# A minibinder interface on a nitrilotriacetate monooxygenase component B-like protein

The surface covered by the binder was a patchwork of loops and helices, rich in arginines and small polar side chains, with hydrophobic residues scattered between them. It belonged to a nitrilotriacetate monooxygenase component B-like protein from Roseobacteraceae. All structures and effects on binding came from computational prediction, and none was measured.

Target sequence: MTAQDLTMTTLTDDFRTSLRLCAASISLVTARDETGGWHGMAVTSSGSLSMEPPSMMVAINRTASIHPVILRNGRFALNLMGEDRLDLLERFSRSDMRDQRFVPGEWTDAVGGVPALKDALSTHICSVVERHDFGTHTVFFGAVEDVILPRTDQATAPILWLNGARASVATPLTD

Starting binder, 68 residues: STEELVDAQLKFIRGEGTFDELAEQFLENGLASAEKIEKFRELEKKDPNFKEAFIDYQDYQDFLKYKL

Binder helix 1 lay against target P68 and R72, while helix 4 ran past the target loops bearing T63 and S93 toward target R16. Each round edited the current lead, initially the starting binder. Residues below are the binder's unless assigned to the target.

## Helix 4 and the C-terminus

Round 1 tested D62N at a helix 4 aspartate that hydrogen-bonded to target N61 and H137. The variant came out far behind in the prediction and could not be placed reliably. Asparagine keeps the size but loses the charge and turns an acceptor into a donor, suggesting that this site favored a carboxylate.

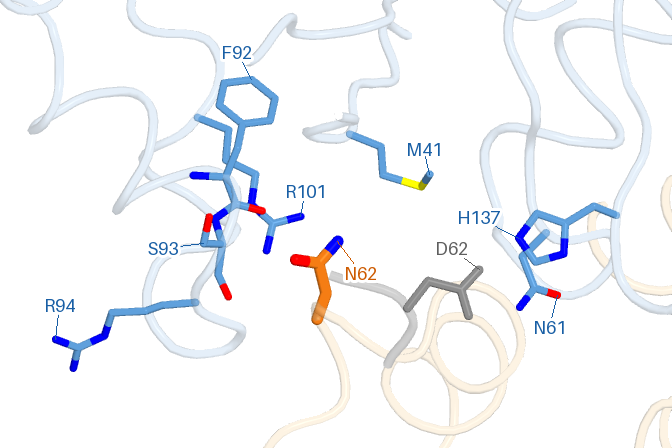
D62N overlaid on the earlier pose, with the old side chain gray, the new one orange, and target residues including N61 and H137 blue. Each close-up shows one of several predicted models, with close polar atoms joined by dashes; the discussion ignores those that don't recur across predictions.

Round 2 combined L64F/K67R in helix 4, where L64 had no stable partner and K67 grazed target W161. Predicted binding was weaker. The binder's position became uncertain, and the effects of the two bulkier side chains could not be separated.

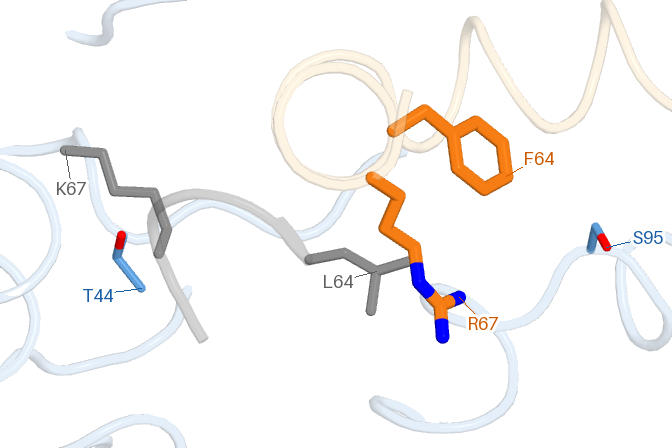
L64F/K67R overlaid on the earlier pose, with target T44 and S95.

In round 3, K65F/L68K replaced a lysine whose backbone hydrogen-bonded to target R16 and a terminal leucine that brushed target G164. The pair came out ahead in the prediction and became the current lead. F65 rested against target R16, the K68 backbone bonded to target R20, D56 bonded to the target S95 backbone, and F63 exchanged target A42 for W161. The C-terminus may have been better seated, through either edit or both.

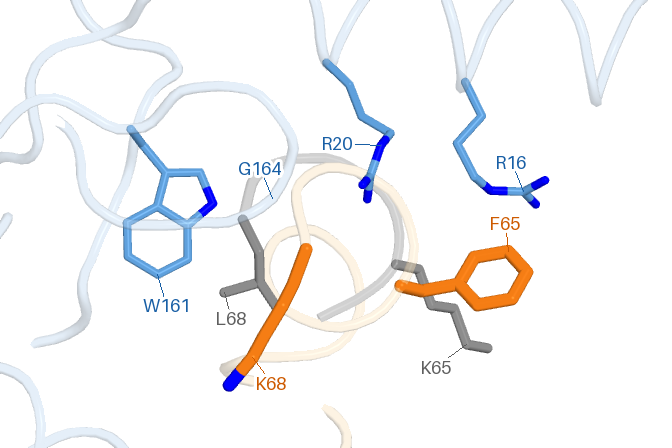
K65F/L68K with target R16, R20, W161 and G164.

## Helix 1 and the loop after helix 2

Round 4 introduced V6P at a helix 1 valine touching target P68 and R72. The variant was predicted to bind more tightly and was carried forward. Proline kept both partners and reached target L71, while the E3 backbone gained a hydrogen bond to target R72. Proline often disrupts helices but is better tolerated near their start, where its ring may have improved the fit.

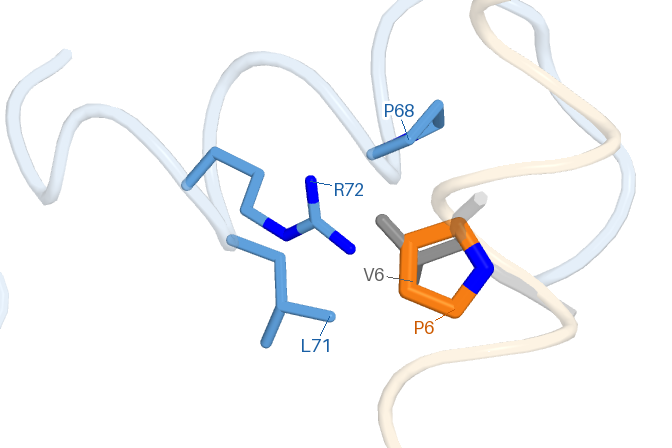
V6P with target P68, L71 and R72.

In round 5, I13A shortened a helix 1 side chain lying against target S65. Predicted binding was much weaker, and no dependable placement emerged. Alanine was probably too small to cover this part of the target loop.

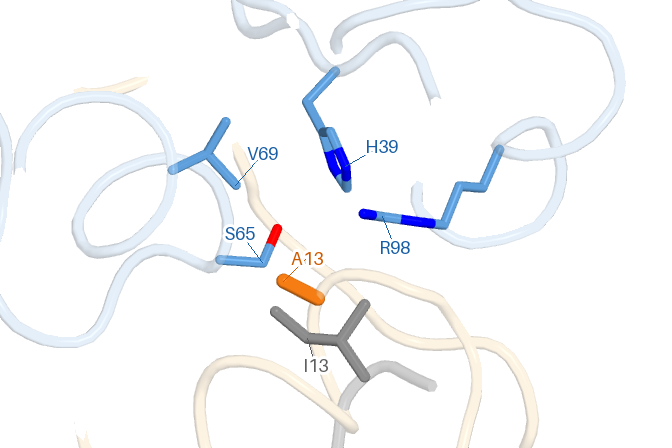
I13A with target H39, S65, V69 and R98.

Round 6 made R14Q/L31A, altering a helix 1 salt bridge to target E34 and a loop leucine touching target R62 and T63. This variant fell far behind in the prediction, with no settled binding mode. Lost charge pairing, lost hydrophobic bulk or both could have been responsible.

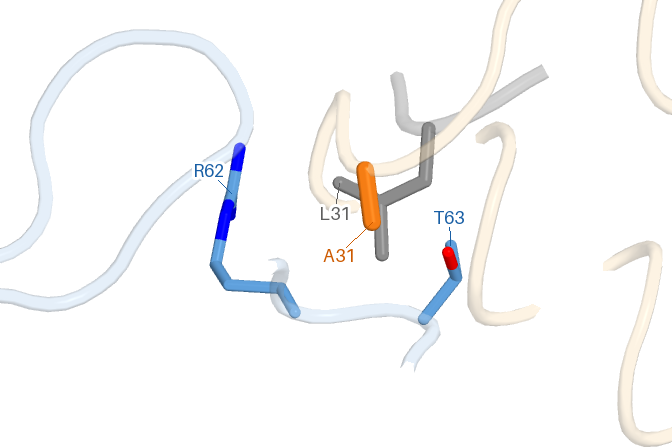
L31A with target R62 and T63.

## Helix 4 and the flanking contacts

Round 7 tested Y60F, removing the hydroxyl from a helix 4 tyrosine resting on target S93. The variant was predicted to bind far more weakly, and its placement was unreliable. Y60 showed no hydrogen bond to the target in the current lead, so the contacts did not explain the loss.

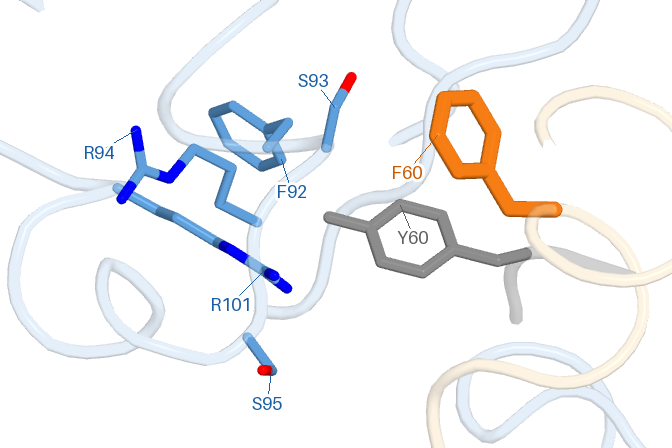
Y60F overlaid on the earlier pose, near target F92, S93 and R94.

Round 8 paired I13M/Y60F, at residues touching target S65 and S93, respectively. The pair came out far behind in the prediction. Both new side chains kept those partners, but the binder shifted: P6 left target P68 and R72, and E3 lost its backbone bond to the latter. Keeping local contacts apparently did not ensure that helix 1 stayed seated.

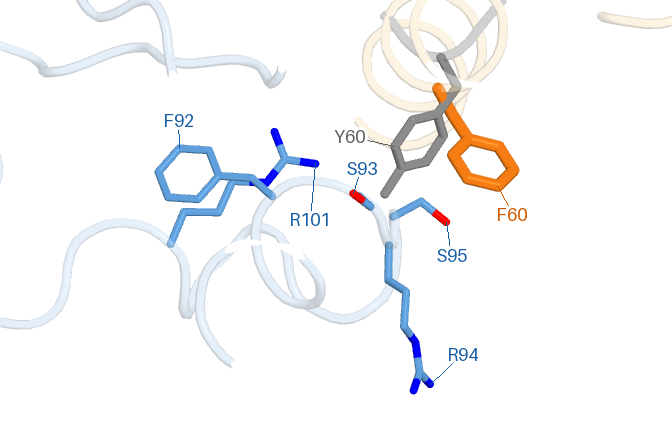
Y60F with target F92, S93, R94, S95 and R101.

In round 9, Y60F/K67M changed the residues lying against target S93 and W161. Much weaker binding was predicted, without a trustworthy pose. The result resembled Y60F alone and therefore said little about methionine.

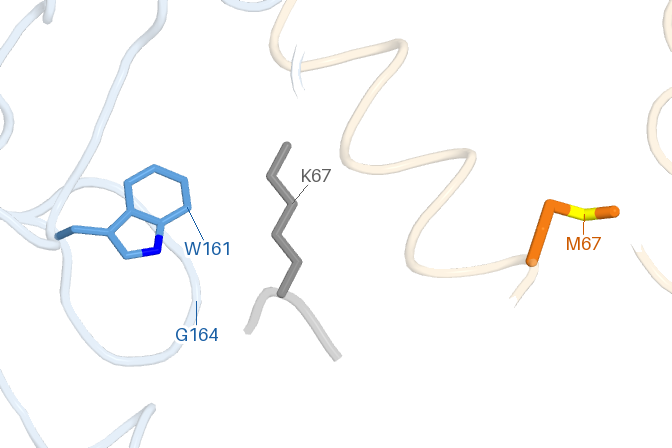
K67M overlaid on the earlier pose, with target W161 and G164.

Round 10 used F65E to replace the ring resting against target R16. The variant came out about level in the prediction, and F65 was retained. Glutamate made a salt bridge and a backbone hydrogen bond to target R16, while I55 lost contact with target R98. Arginine offers both a flat face and a charge, which may be why either partner served.

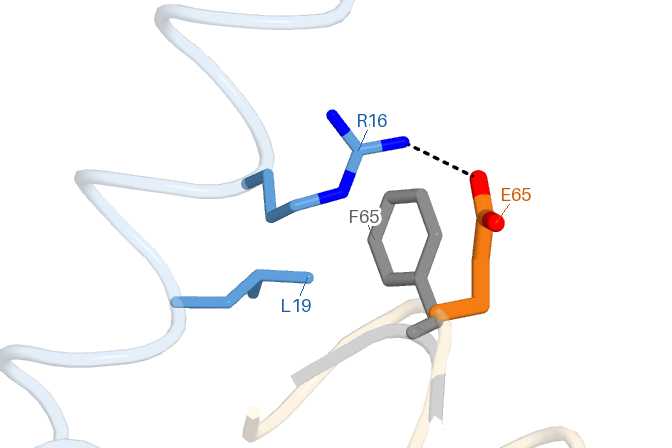
F65E with target R16 and L19.

Round 11 tested R14K/Q61E, where R14 had paired with target E34 and Q61, in helix 4, had hydrogen-bonded to target T63. The prediction put it behind the current lead. Neither new residue held a stable contact, although L10, N29 and Y66 gained contacts with target R72, R62 and W161, respectively. Lysine's shorter reach or glutamate's lack of a hydrogen-bond donor may have mattered.

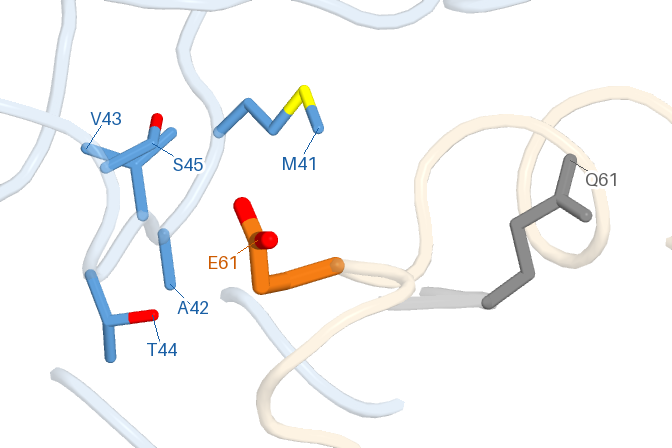
Q61E near target M41, A42 and T44, with the old binder overlaid on the new pose.

In round 12, Y60F/Q61E altered neighbors that contacted target S93 and T63. Predicted binding was far weaker. F60 had no lasting partner, E61 only skimmed target A42, and the binder shifted, losing the same helix 1 contacts as in round 8. Because Y60F was costly alone, the share due to Q61E was unclear.

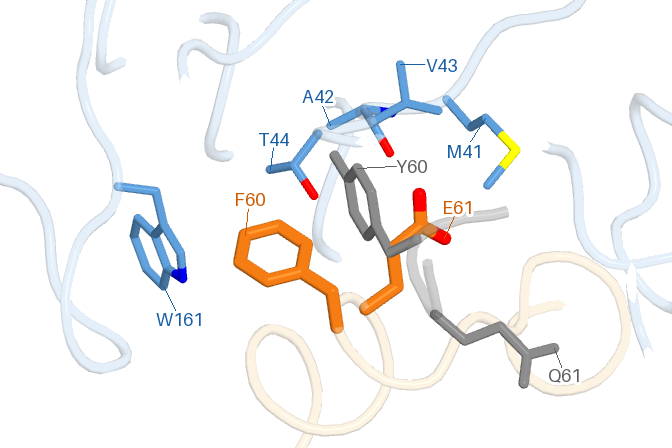
Y60F/Q61E near target A42, T44 and W161, with the old binder overlaid on the new pose.

Round 13 made L10E/D59E. In helix 1, L10 touched target P68; in helix 4, D59 hydrogen-bonded to the backbone and side chain of target S65 and paired with target R98. The variant landed far behind in the prediction and had no well-defined pose. A charge against proline, or an acid too long for the serine site, could each account for this.

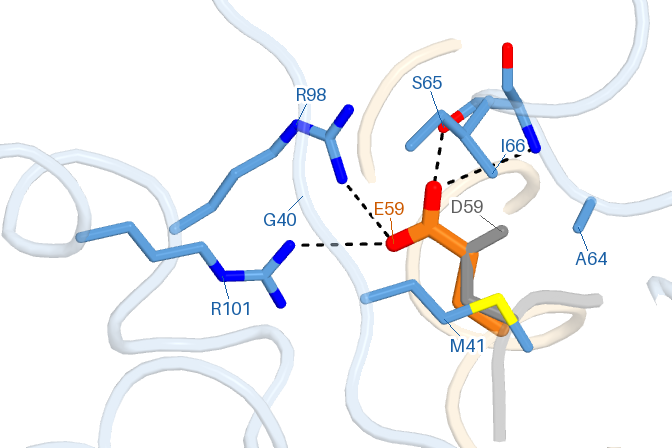
D59E with target A64, S65, R98 and R101.

## The target's loops and its R72 helix

Round 14 combined A32M/K67M, at a loop alanine with no stable partner and the lysine against target W161. Tighter binding was predicted, and the pair entered the current lead. M67 lay against target W161, M32 made no lasting contact, and L10 gained target R72. Uncharged methionine plausibly suited the indole ring, although an indirect effect of M32 could not be excluded.

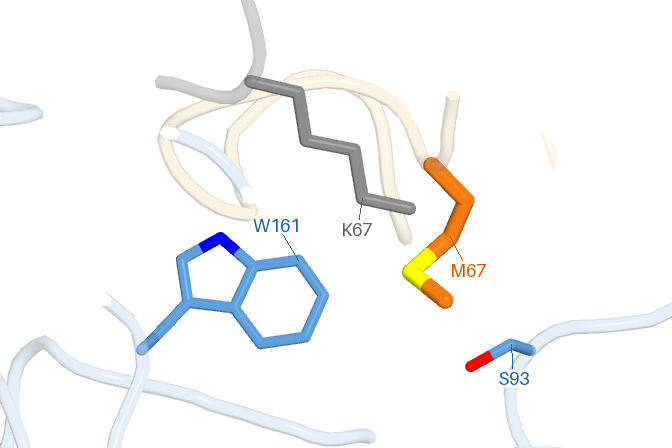
K67M with target S93 and W161, the old binder overlaid on the new pose.

Round 15 tested P6V/Y60F. P6 touched target P68, L71 and R72, while Y60 now contacted target M41, F92 and S93 and hydrogen-bonded to the target F92 backbone. The variant came out far behind in the prediction and could not be positioned with confidence. Undoing the favorable proline probably contributed, and losing the hydroxyl may have added to the cost in this background.

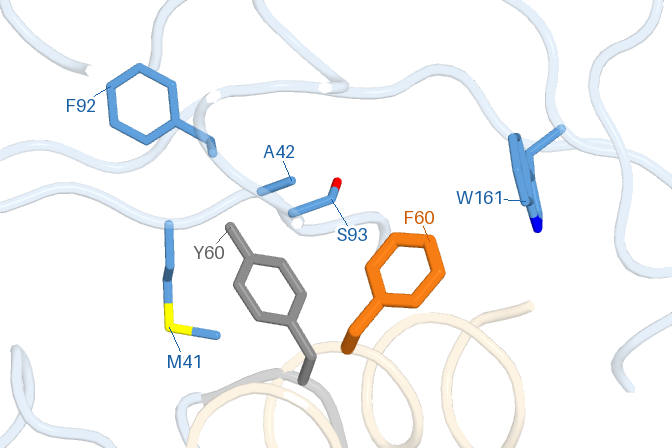
Y60F with target M41, F92 and S93.

In round 16, E3P/D62L replaced the helix 1 glutamate held to target R72 by a salt bridge and a backbone hydrogen bond, and the aspartate bonded to target N61 and H137. It was predicted to bind much more weakly, with no reliable arrangement. The edits were not separated, but round 1 suggested that losing the D62 carboxylate could suffice.

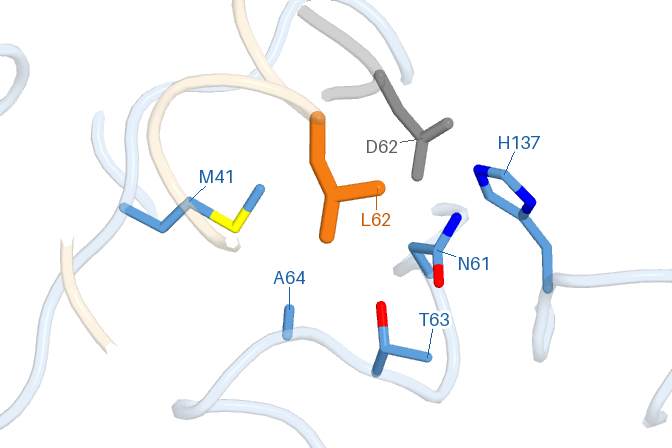
D62L with target N61, T63 and H137.

Round 17 made Y60F/L64E, changing the tyrosine against target M41, F92 and S93 and a leucine without a steady partner. The pair came out ahead in the prediction and was adopted. F60 lay against target F92, S93 and R94, and E64 made no stable contact. E52 gained packing and a backbone hydrogen bond with target R98, and the M67 backbone bonded to target W161. Since every earlier Y60F variant had trailed, the ring's value probably depended on E64, the methionines or both, perhaps through a small adjustment of helix 4.

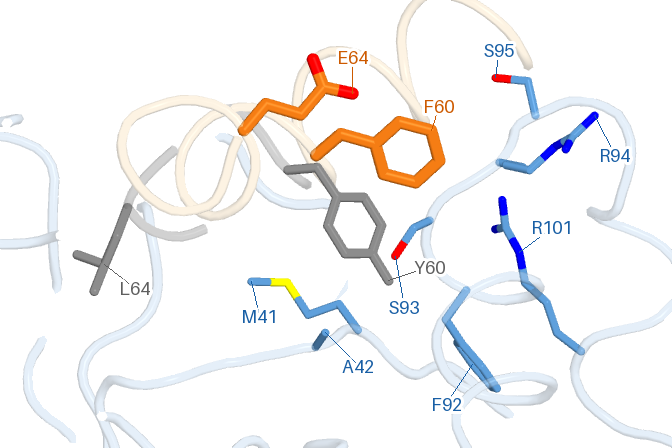
Y60F/L64E with target M41, F92, S93 and R94.

Round 18 tested D56A/E64R in helix 4. D56 hydrogen-bonded to target S95 and formed salt bridges with target R98 and R101, whereas E64 had no regular partner. The variant was predicted to bind more weakly. A56 only rested on target S95, and R64 found no stable contact. E52 switched to a salt bridge with target R98 and D59 paired with target R101, but R14 lost target E34. The added net positive charge probably suited this arginine-rich surface poorly, though neither edit was isolated.

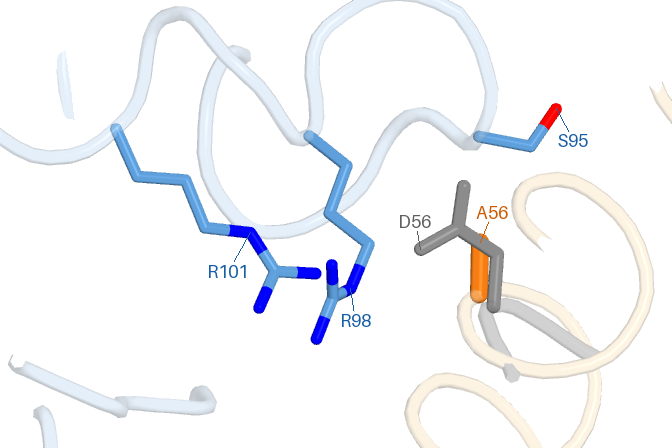
D56A with target S95, R98 and R101.

## The interface as a whole

The best design was that of round 17, carrying V6P/A32M/Y60F/L64E/K65F/K67M/L68K. It was predicted to bind far more tightly than the starting binder, and its interface was modelled with confidence.

Final sequence: STEELPDAQLKFIRGEGTFDELAEQFLENGLMSAEKIEKFRELEKKDPNFKEAFIDYQDFQDFEFYMK

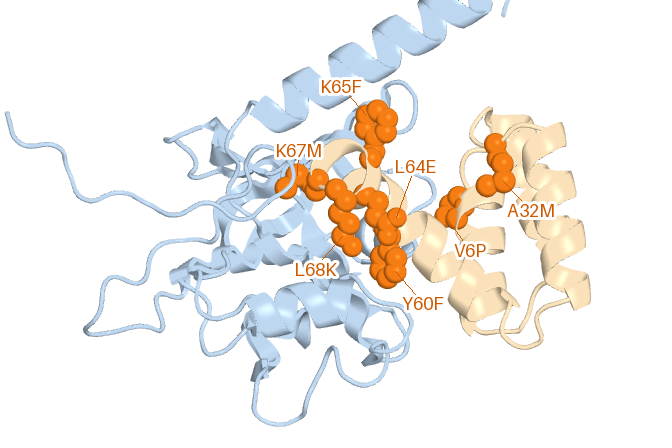
The final complex, with the target pale blue, the binder pale orange, and side chains that differ from the start as orange spheres.

The predictions favored an acidic, hydrogen-bonding face on helix 4: D62 against target N61 and H137, D59 against target S65, D56 against target R98 and R101, and Q58 and Q61 against target T63. Of these, only D62 was tested alone. On helix 1 they favored proline at position 6 and the bulk of isoleucine at 13, with E3 and D7 pairing with target R72. Hydrophobic L10 and L31, and R14 opposite target E34, were supported only by combined edits.

Near the C-terminus, position 65 accepted either a ring or an acid beside target R16, while M67 and K68 each arrived in a favorable pair. Position 60 was aromatic throughout, but phenylalanine was favored only alongside E64 in the design already carrying P6, M32 and M67. The predictions argued against making that swap alone, neutralizing D62 or shrinking I13, and against combinations that disturbed the polar contacts along helix 4.